Interviewer: The target is endoribonuclease YbeY from Candidatus Liptonbacteria: MVKIYSLEKKFVKFEKEAKKVVKDILDFLLVEKADLEVFFVSDQEIKKINWKYRKKEKPTNILSFSPPHDFPEHYLKENIGEVYLAPDFILKEGGSIKKLLAHGILHLLGFDHKKKEEAKKMEKKEEEIVVALGF

The starting nanobody, numbered sequentially, is: QVQLVETGGGLVQPGGSLKLSCAASGSIFRGYIMGWYRQAPGKQRELVATMLGTKPLPSEDSVKGRFTISRDNAKNTVYLQMNSLKPEDTAVYYCNAEPISSDDLQYWGQGTQVTVSS

Predicted complex (target, then binder):
Amino acid sequence: MVKIYSLEKKFVKFEKEAKKVVKDILDFLLVEKADLEVFFVSDQEIKKINWKYRKKEKPTNILSFSPPHDFPEHYLKENIGEVYLAPDFILKEGGSIKKLLAHGILHLLGFDHKKKEEAKKMEKKEEEIVVALGF
Amino acid sequence: QVQLVETGGGLVQPGGSLKLSCAASGSIFRGYIMGWYRQAPGKQRELVATMLGTKPLPSEDSVKGRFTISRDNAKNTVYLQMNSLKPEDTAVYYCNAEPISSDDLQYWGQGTQVTVSS
């Protein structure tokens, strides 16, 4: 189940397209069952989250959180986590909400870019999504 | 109005386990940092654990590795699994919902007593 929420009324306009984009990405990746939530938030709201979880007192374009690997709850088997996007920050920097959704979903599915080889695999998969879906 | 109701407290022997539940009316988990606090007699209320969505913050040092926060969105419920309980864990445990947005209200539960004694 894909759910899109806006913490500010001005972001509601992004919800319908974002829901379609997320579904198209999951379909391209052949992910049949995934529960995830996407939140559109203000710069101040994402700054608060970034501080609490990463100790960085600044906005960012996206934060993605997957359930801990050792999480004990069975109901979370299909839950791949949540993504927080700051549309004002993204657009101010000339970024793409669609490309960032692909990036966030890949993180929730276990892709990583901390190591060089993992980053190459993730970048390749991101490019495949962008080309296939016309982002 | 949102209400938070804690359950699962009680008397337990040292080394035992308890699982606390915090049931919420309404859909407060979205845009809220959920948390557990505790207050022992004669002490100030202290943070035990928090989480946003499925992402917990690390526990405080006094409970590190013994307490785990989790949630079930279908039930609008947050949990605190408490293992290896010690007499110093004796306190009233409170559920808290802290909003990300300054336009929203913070909520507290009534608390549930946990007593760790032989």
């Amino acid at each position: 189940m894909v759910k899109i929420y806006s913490l500010e009324k001005k972001f509601v306009k992004f919800e319908k397209e974002a829901k379609k984009v997320v579904k198209d990405i999951l379909d391209f990746l052949l992910v049949e069952k995934a529960d995830l939530e996407v939140f559109f938030v203000s710069d101040q709201e994402i700054k608060k989250i970034n501080w609490k979880y990463r100790k960085k007192e600044k906005p960012t374009n996206i934060l993605s959180f997957s359930p801990p690997h050792d999480f004990p709850e069975h109901y979370l088997k299909e839950n791949i986590g949540e993504v927080y996007l700051a549309p004002d920050f993204i657009l101010k920097e000339g970024g793409s909400i669609k490309k960032l959704l692909a990036h966030g979903i890949l993180h929730l599915l276990g892709f990583d870019h901390k190591k060089k080889e993992e980053a190459k695999k993730m970048e390749k998969k991101e490019e495949e999504i962008v080309v296939a879906l016309g982002f | 109005q949102v209400q938070l109701v804690e359950t699962g407290g009680g008397l337990v022997q040292p080394g035992g386990s308890l699982k606390l539940s915090c049931a919420a009316s309404g859909s407060i988990f979205r845009g809220y940092i959920m948390g557990w606090y505790r207050q022992a007699p004669g002490k100030q209320r202290e943070l035990v654990a928090t989480m946003l969505g499925t992402k917990p913050l690390p526990s405080e040092d006094s409970v590190k590795g013994r307490f785990t926060i989790s949630r079930d969105n279908a039930k609008n419920t947050v949990y605190l699994q408490m293992n290896s309980l010690k007499p110093e864990d004796t306190a009233v445990y409170y559920c808290n919902a802290e909003p990300i947005s300054s336009d929203d209200l913070q909520y507290w539960g009534q608390g549930t007593q946990v007593t760790v004694s032989s």

Designer: All structures and binding effects here are computed estimates, untested by experiment.

Interviewer: What does Leu57→Asn/Pro99→Lys/Ser101→Glu do to the nanobody?

Designer: It makes a far poorer predicted binder, with no reliable placement on the target. In CDR2, Leu57 originally rests against the target's Tyr53, while in CDR3 the Pro99 backbone hydrogen-bonds to the target's Lys48. Ser101 grazes the target's Glu8 and Glu45, so a glutamate there may be repelled.

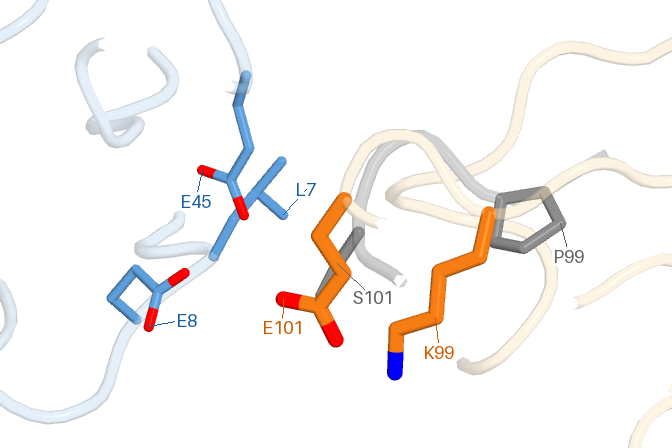
Ser101→Glu and Pro99→Lys near target Leu7, Glu8 and Glu45, with old side chains gray, new ones orange and target residues blue. Here and below, any dashes link polar atoms that lie close in one sampled model; the text counts only contacts that most of the models share.

Interviewer: And Gly31→Gln/Leu57→Phe/Ser101→Gly?

Designer: This mutant is also a much poorer predicted binder and has no dependable pose. Gly31, in CDR1, only skims the target's Leu7 and Phe39. Glutamine might crowd them, or phenylalanine might fit the target's Tyr53 less well than leucine, but the contacts don't settle it.

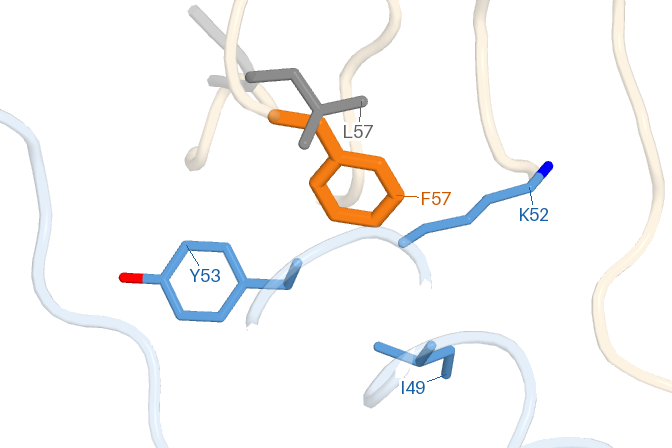
Leu57→Phe beside target Ile49, Lys52 and Tyr53.

Interviewer: What about Gly53→Lys/Thr54→Gly/Ser101→Thr?

Designer: Again a far poorer predicted binder, with its position unresolved. In CDR2, Thr54 touches the target's Pro67 and hydrogen-bonds to its Glu82 through both backbone and side chain. Glycine removes that side chain and may loosen the loop, while lysine adds considerable length where Gly53 brushes the target's Glu82 and Tyr84.

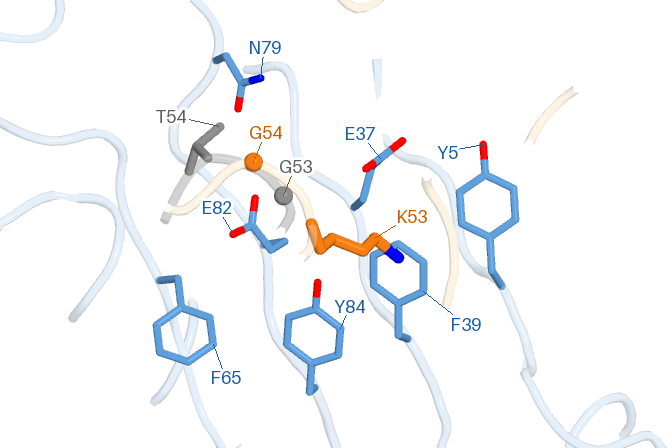
Thr54→Gly and Gly53→Lys, laid onto the earlier pose, near target Phe39, Glu82 and Tyr84.

Interviewer: How does Thr54→Val/Pro58→Ile/Asp103→Asn fare?

Designer: It is a better predicted binder and becomes the best design so far. Valine lacks threonine's hydroxyl but keeps the backbone bond to the target's Glu82, nestling against that residue, Ser66, Pro67 and Tyr75. In CDR3, Asp103 sat near the target's like-charged Glu8; neutral asparagine hydrogen-bonds to it instead, plausibly relieving repulsion. Position 58 makes no lasting contact either way.

Elsewhere, the binder's Thr50 and Ser101 gain hydrogen bonds to the target's Tyr53 and Glu45, respectively, while its Lys55 loses a backbone bond to Tyr53. The mutations carry forward together, and none can be credited alone.

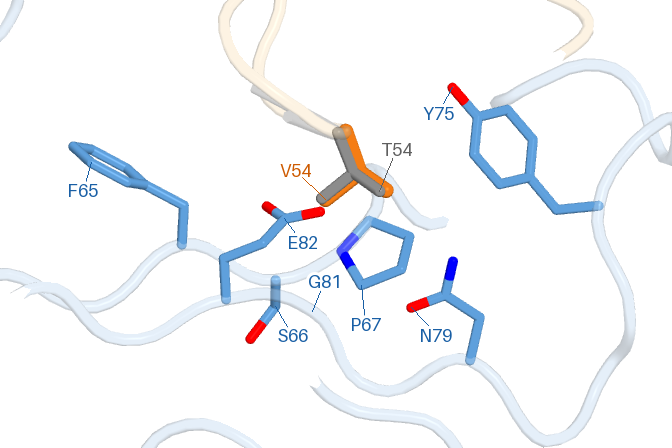
Thr54→Val among target Ser66, Pro67, Tyr75 and Glu82.

Interviewer: From there, what happens with Thr50→Pro/Ser101→Asn/Asn103→Met?

Designer: The result is a poorer predicted binder. Proline and methionine give up the hydrogen bonds to the target's Tyr53 and Glu8, and Asn101 bonds to the target's Leu7 backbone instead of Glu45. The binder's Leu52 also loses hold of Tyr53. Its Ile58 gains contacts along the target's Lys52, Tyr53 and Arg54, apparently too little to compensate.

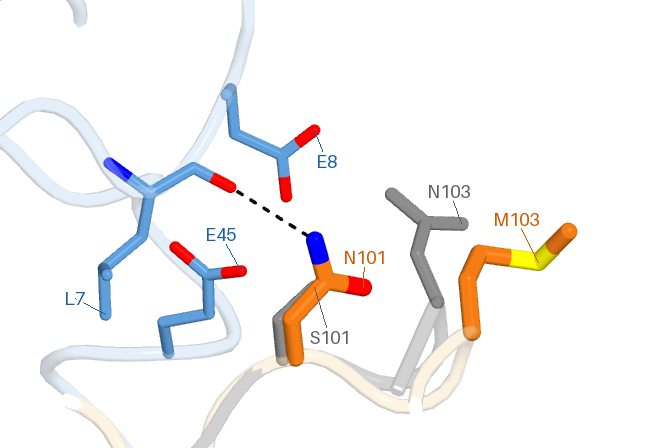
Ser101→Asn and Asn103→Met near target Leu7, Glu8 and Glu45.

Interviewer: Suppose CDR3 takes Glu98→Leu/Ile100→Phe/Asn103→Tyr?

Designer: That gives a far poorer predicted binder, which cannot be placed with confidence. Leucine cannot reproduce Glu98's salt bridges to the target's Lys48 and Lys52. Aromatic rings may also be too bulky where Ile100 fits against the target's Leu7, Glu45 and Ile49, and where Asn103 meets its Glu8.

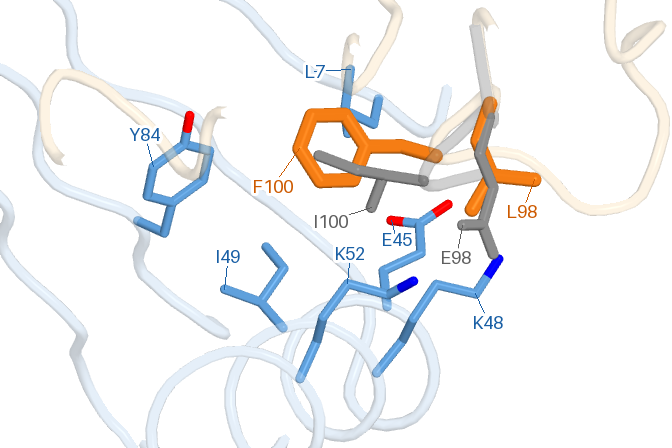
Ile100→Phe and Glu98→Leu, laid onto the earlier pose, near target Leu7, Lys48, Ile49 and Lys52.

Interviewer: And Val54→Arg/Leu57→Gly/Ser101→Gly?

Designer: A much poorer predicted binder, without a settled pose. Arginine may be too long for valine's place between the target's Pro67, Tyr75 and Glu82. The glycines remove the side chains that touched the target's Lys52 and Tyr53 and bonded to its Glu45.

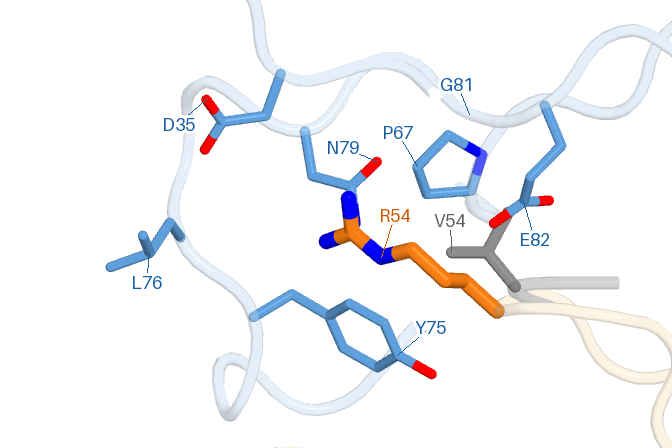
Val54→Arg, laid onto the earlier pose, near target Pro67, Tyr75 and Glu82.

Interviewer: What comes of Arg30→Thr/Thr50→Ser/Val54→Ala?

Designer: This is a far poorer predicted binder, and its orientation is uncertain. In CDR1, Arg30 lies near the target's positive Lys3, but it forms a salt bridge with Glu37, hydrogen-bonds to Tyr5 and lies across Tyr5 and Phe39. Threonine has neither that charge nor that reach. Ser50 retains a hydroxyl, while Ala54 offers less surface than valine.

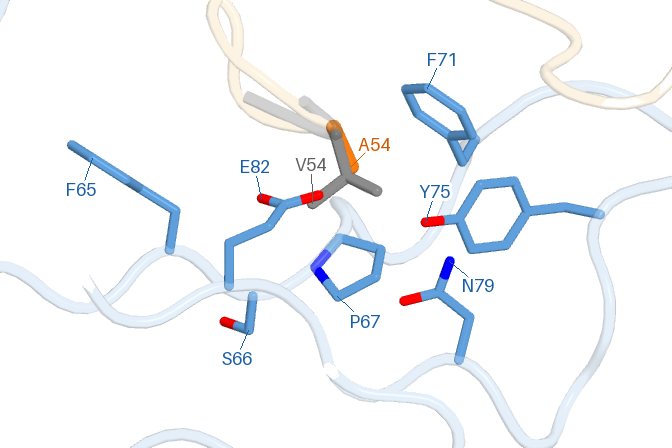
Val54→Ala among target Ser66, Pro67, Tyr75 and Glu82.

Interviewer: How about Val54→Ile/Lys55→Thr/Ser101→Glu?

Designer: The mutant is a poorer predicted binder, and its pose shifts. Ile54 moves to the target's Glu37 and Asn79. Lys55 lay against the target's Tyr53 and Phe65, whereas Thr55 takes over the contacts with Pro67 and Glu82, as though the loop has slid along. Glu101 swaps a hydrogen bond for probable repulsion from the target's Glu8 and Glu45.

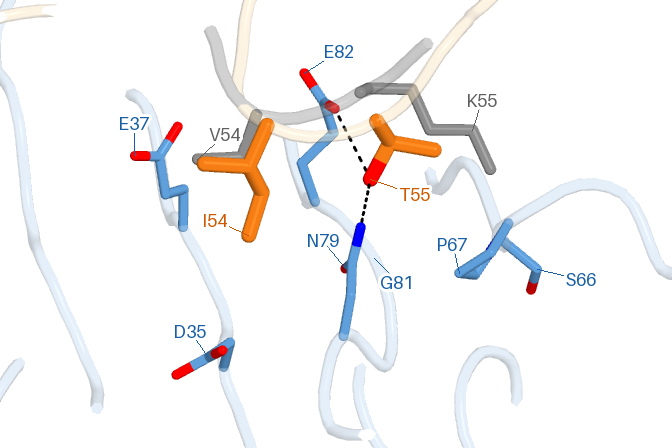
Val54→Ile and Lys55→Thr, with the old binder laid onto the new pose, near target Glu37, Pro67, Asn79 and Glu82.

Interviewer: What does Val54→Ser/Lys55→Arg/Pro56→Val do?

Designer: It yields a comparable predicted binder, so the best design so far stays. Ser54 still touches the target's Ser66 and Pro67 and adds side-chain hydrogen bonds to Tyr75 and Glu82. Arg55 covers the target's Tyr53 and Phe65 as lysine did, and also bonds to the Tyr53 backbone. Val56 meets the target's Phe71 instead of Pro68. The new bonds bring no clear net gain.

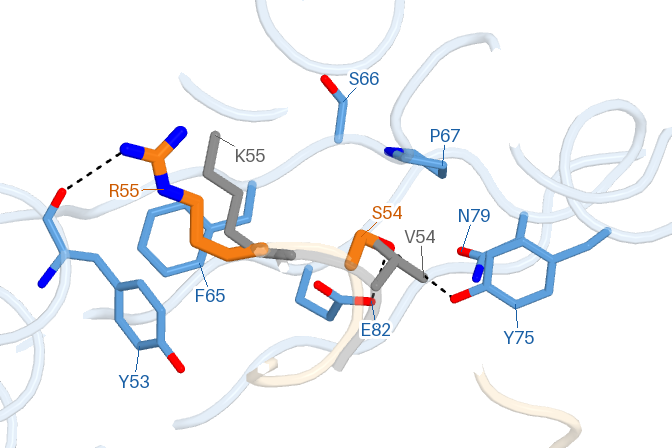
Val54→Ser and Lys55→Arg near target Tyr53, Phe65, Tyr75 and Glu82.

Interviewer: And Gly53→Ile/Val54→Thr/Asp104→Gly?

Designer: This one is a better predicted binder and takes over as the best design so far. Where glycine merely grazed the target's Glu82, Ile53 lies against Glu37, Phe39 and Glu82 and makes a backbone bond to Glu82. Thr54 restores its side-chain bond to Glu82, touching the target's Pro67, Asn79 and Gly81. The binder's Lys55 gains backbone bonds to the target's Tyr53 and Glu82.

In exchange, the binder's Leu52 leaves the target's Ile49 and Tyr84 for Glu82, and its Glu98 loses the salt bridge to Lys48. Position 104 has no persistent contact before or after. A closer fit around Glu82 is a plausible explanation, though the mutations arrive together.

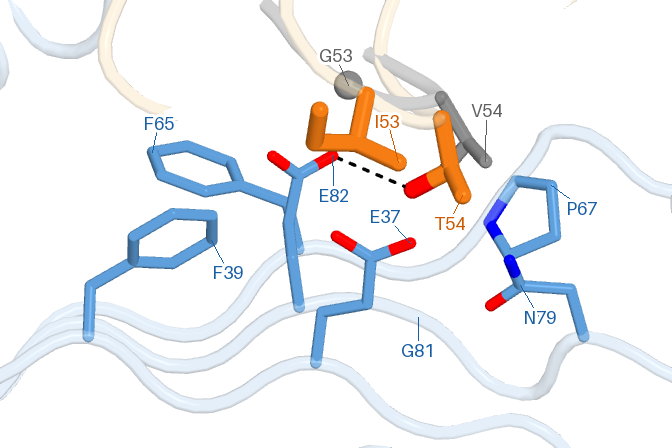
Val54→Thr and Gly53→Ile near target Glu37, Phe39, Pro67 and Glu82.

Interviewer: On that design, what about Leu52→His/Ile53→His/Thr54→Asn?

Designer: It becomes a far poorer predicted binder, with no trustworthy pose. Leu52 sat against the target's Tyr53, Phe65 and Glu82, and Ile53 against its Phe39. Flat, polar histidines probably suit those aromatic surfaces less well, and asparagine may not match threonine's bonding geometry at Glu82.

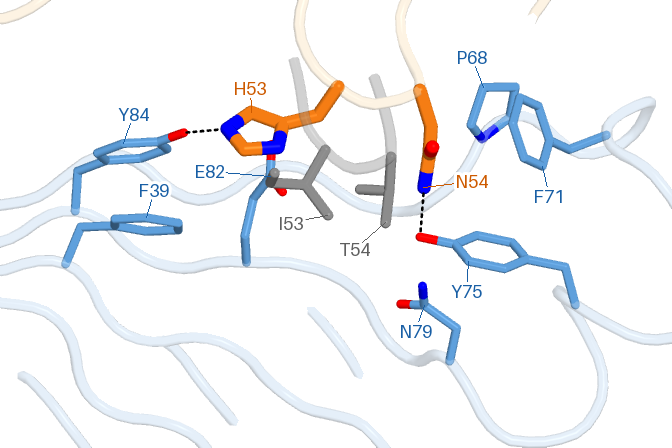
Thr54→Asn and Ile53→His near target Phe39, Asn79 and Glu82.

Interviewer: What follows from Ile33→Val/Ile53→Phe/Pro99→Tyr?

Designer: A much poorer predicted binder, with no convincing placement. Valine shortens the CDR1 side chain touching the target's Lys52, and phenylalanine may overfill the space by its Glu37, Phe39 and Glu82. Losing proline could also relax the backbone that bonds to the target's Lys48.

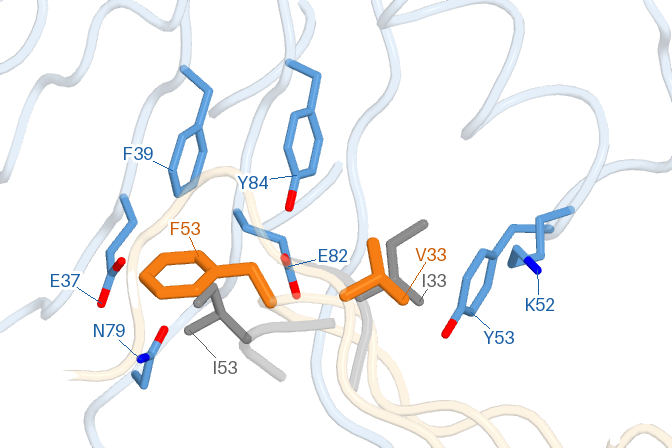
Ile53→Phe and Ile33→Val, laid onto the earlier pose, near target Glu37, Phe39, Lys52 and Glu82.

Interviewer: How does Arg30→Tyr/Ile33→Glu/Thr50→Gln compare?

Designer: It is a far poorer predicted binder, its pose undetermined. Tyrosine cannot supply Arg30's salt bridge to the target's Glu37, and glutamine may overshoot Thr50's bond to its Tyr53. Glu33 could in principle pair with the target's Lys52, which isoleucine touched, but that does not rescue this combination.

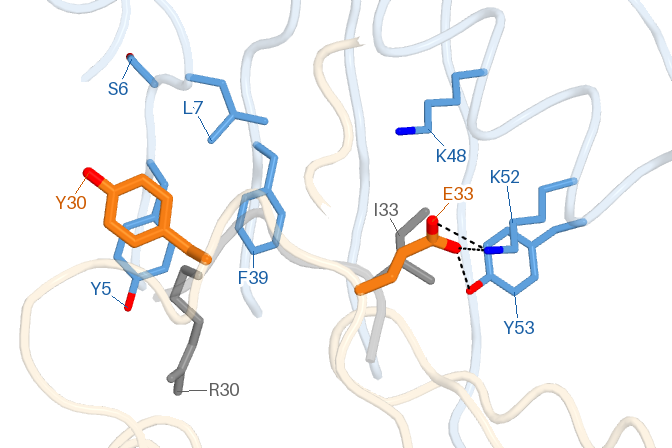
Arg30→Tyr and Ile33→Glu near target Tyr5, Phe39 and Lys52.

Interviewer: And Glu98→Arg/Ile100→Tyr/Ser102→Asn?

Designer: Here too we get a far poorer predicted binder that cannot be reliably positioned. Arginine reverses the charge that paired with the target's Lys52, and tyrosine may crowd its Leu7, Glu45 and Ile49. Ser102 bonded to Glu45 through its backbone, so asparagine's effect is unclear.

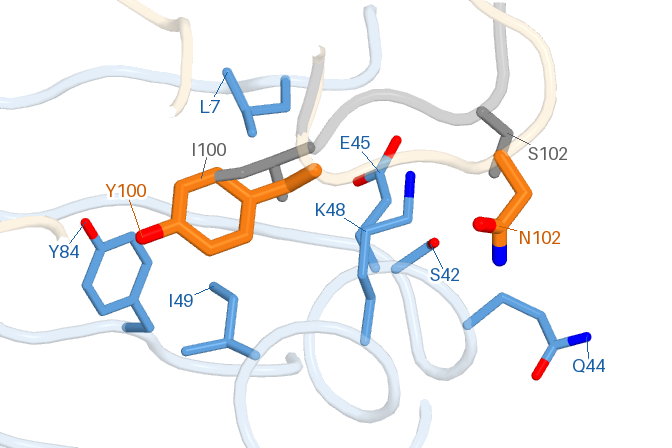
Ile100→Tyr and Ser102→Asn, laid onto the earlier pose, near target Leu7, Glu45 and Ile49.

Interviewer: What about Leu52→Trp/Ile53→His/Ser101→Ala?

Designer: The mutant is a much poorer predicted binder and lacks a well-defined pose. Rings again replace the branched side chains against the target's Tyr53, Phe65 and Phe39. Tryptophan is largely hydrophobic, so shape may matter as well as polarity. Ser101 makes only glancing contacts in this design, making alanine a less obvious cause.

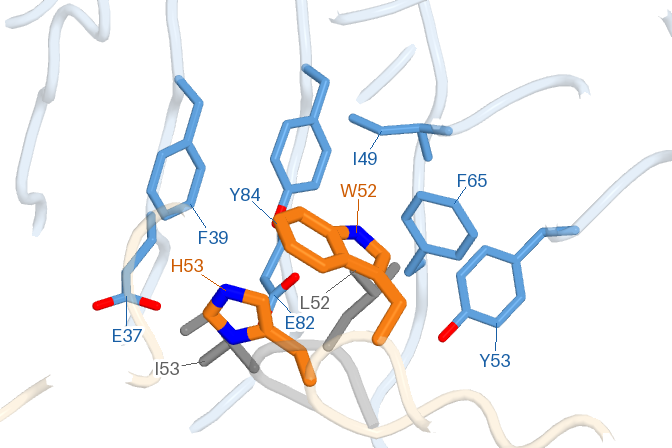
Leu52→Trp and Ile53→His near target Phe39, Tyr53, Phe65 and Glu82.

Interviewer: Which design comes out best overall?

Designer: The one carrying Gly53→Ile/Pro58→Ile/Asp103→Asn/Asp104→Gly, with threonine back at 54. It is a far better predicted binder than the start, though its modeled interface is only moderately certain.

Its sequence is: QVQLVETGGGLVQPGGSLKLSCAASGSIFRGYIMGWYRQAPGKQRELVATMLITKPLISEDSVKGRFTISRDNAKNTVYLQMNSLKPEDTAVYYCNAEPISSNGLQYWGQGTQVTVSS

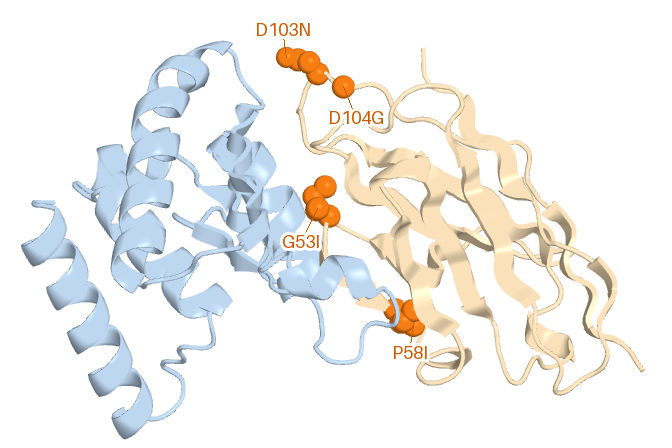
The final complex, target pale blue and binder pale orange, with side chains that differ from the start as orange spheres.

Interviewer: So what does this target want from a binder?

Designer: The predictions favor a CDR2 whose backbone hydrogen-bonds to the target's Tyr53 and Glu82. On the binder, that goes with branched hydrophobic residues at 52, 53 and 57, threonine at 50, and a long lysine or arginine at 55 across the target's Tyr53 and Phe65. Position 54 favors a compact threonine, valine or serine, although the alanine and glycine mutants fare badly.

On either side, the predictions favor the binder's Arg30 facing the target's Glu37, its Ile33 and Glu98 at Lys52, its Pro99 by Lys48, and its Ile100 against Leu7 and Ile49. They disfavor rings at binder positions 52, 53 and 100, giving up the charges at 30 and 98, and acidic side chains near the target's Glu8 and Glu45. Because every mutant combines several mutations, these preferences remain inferences.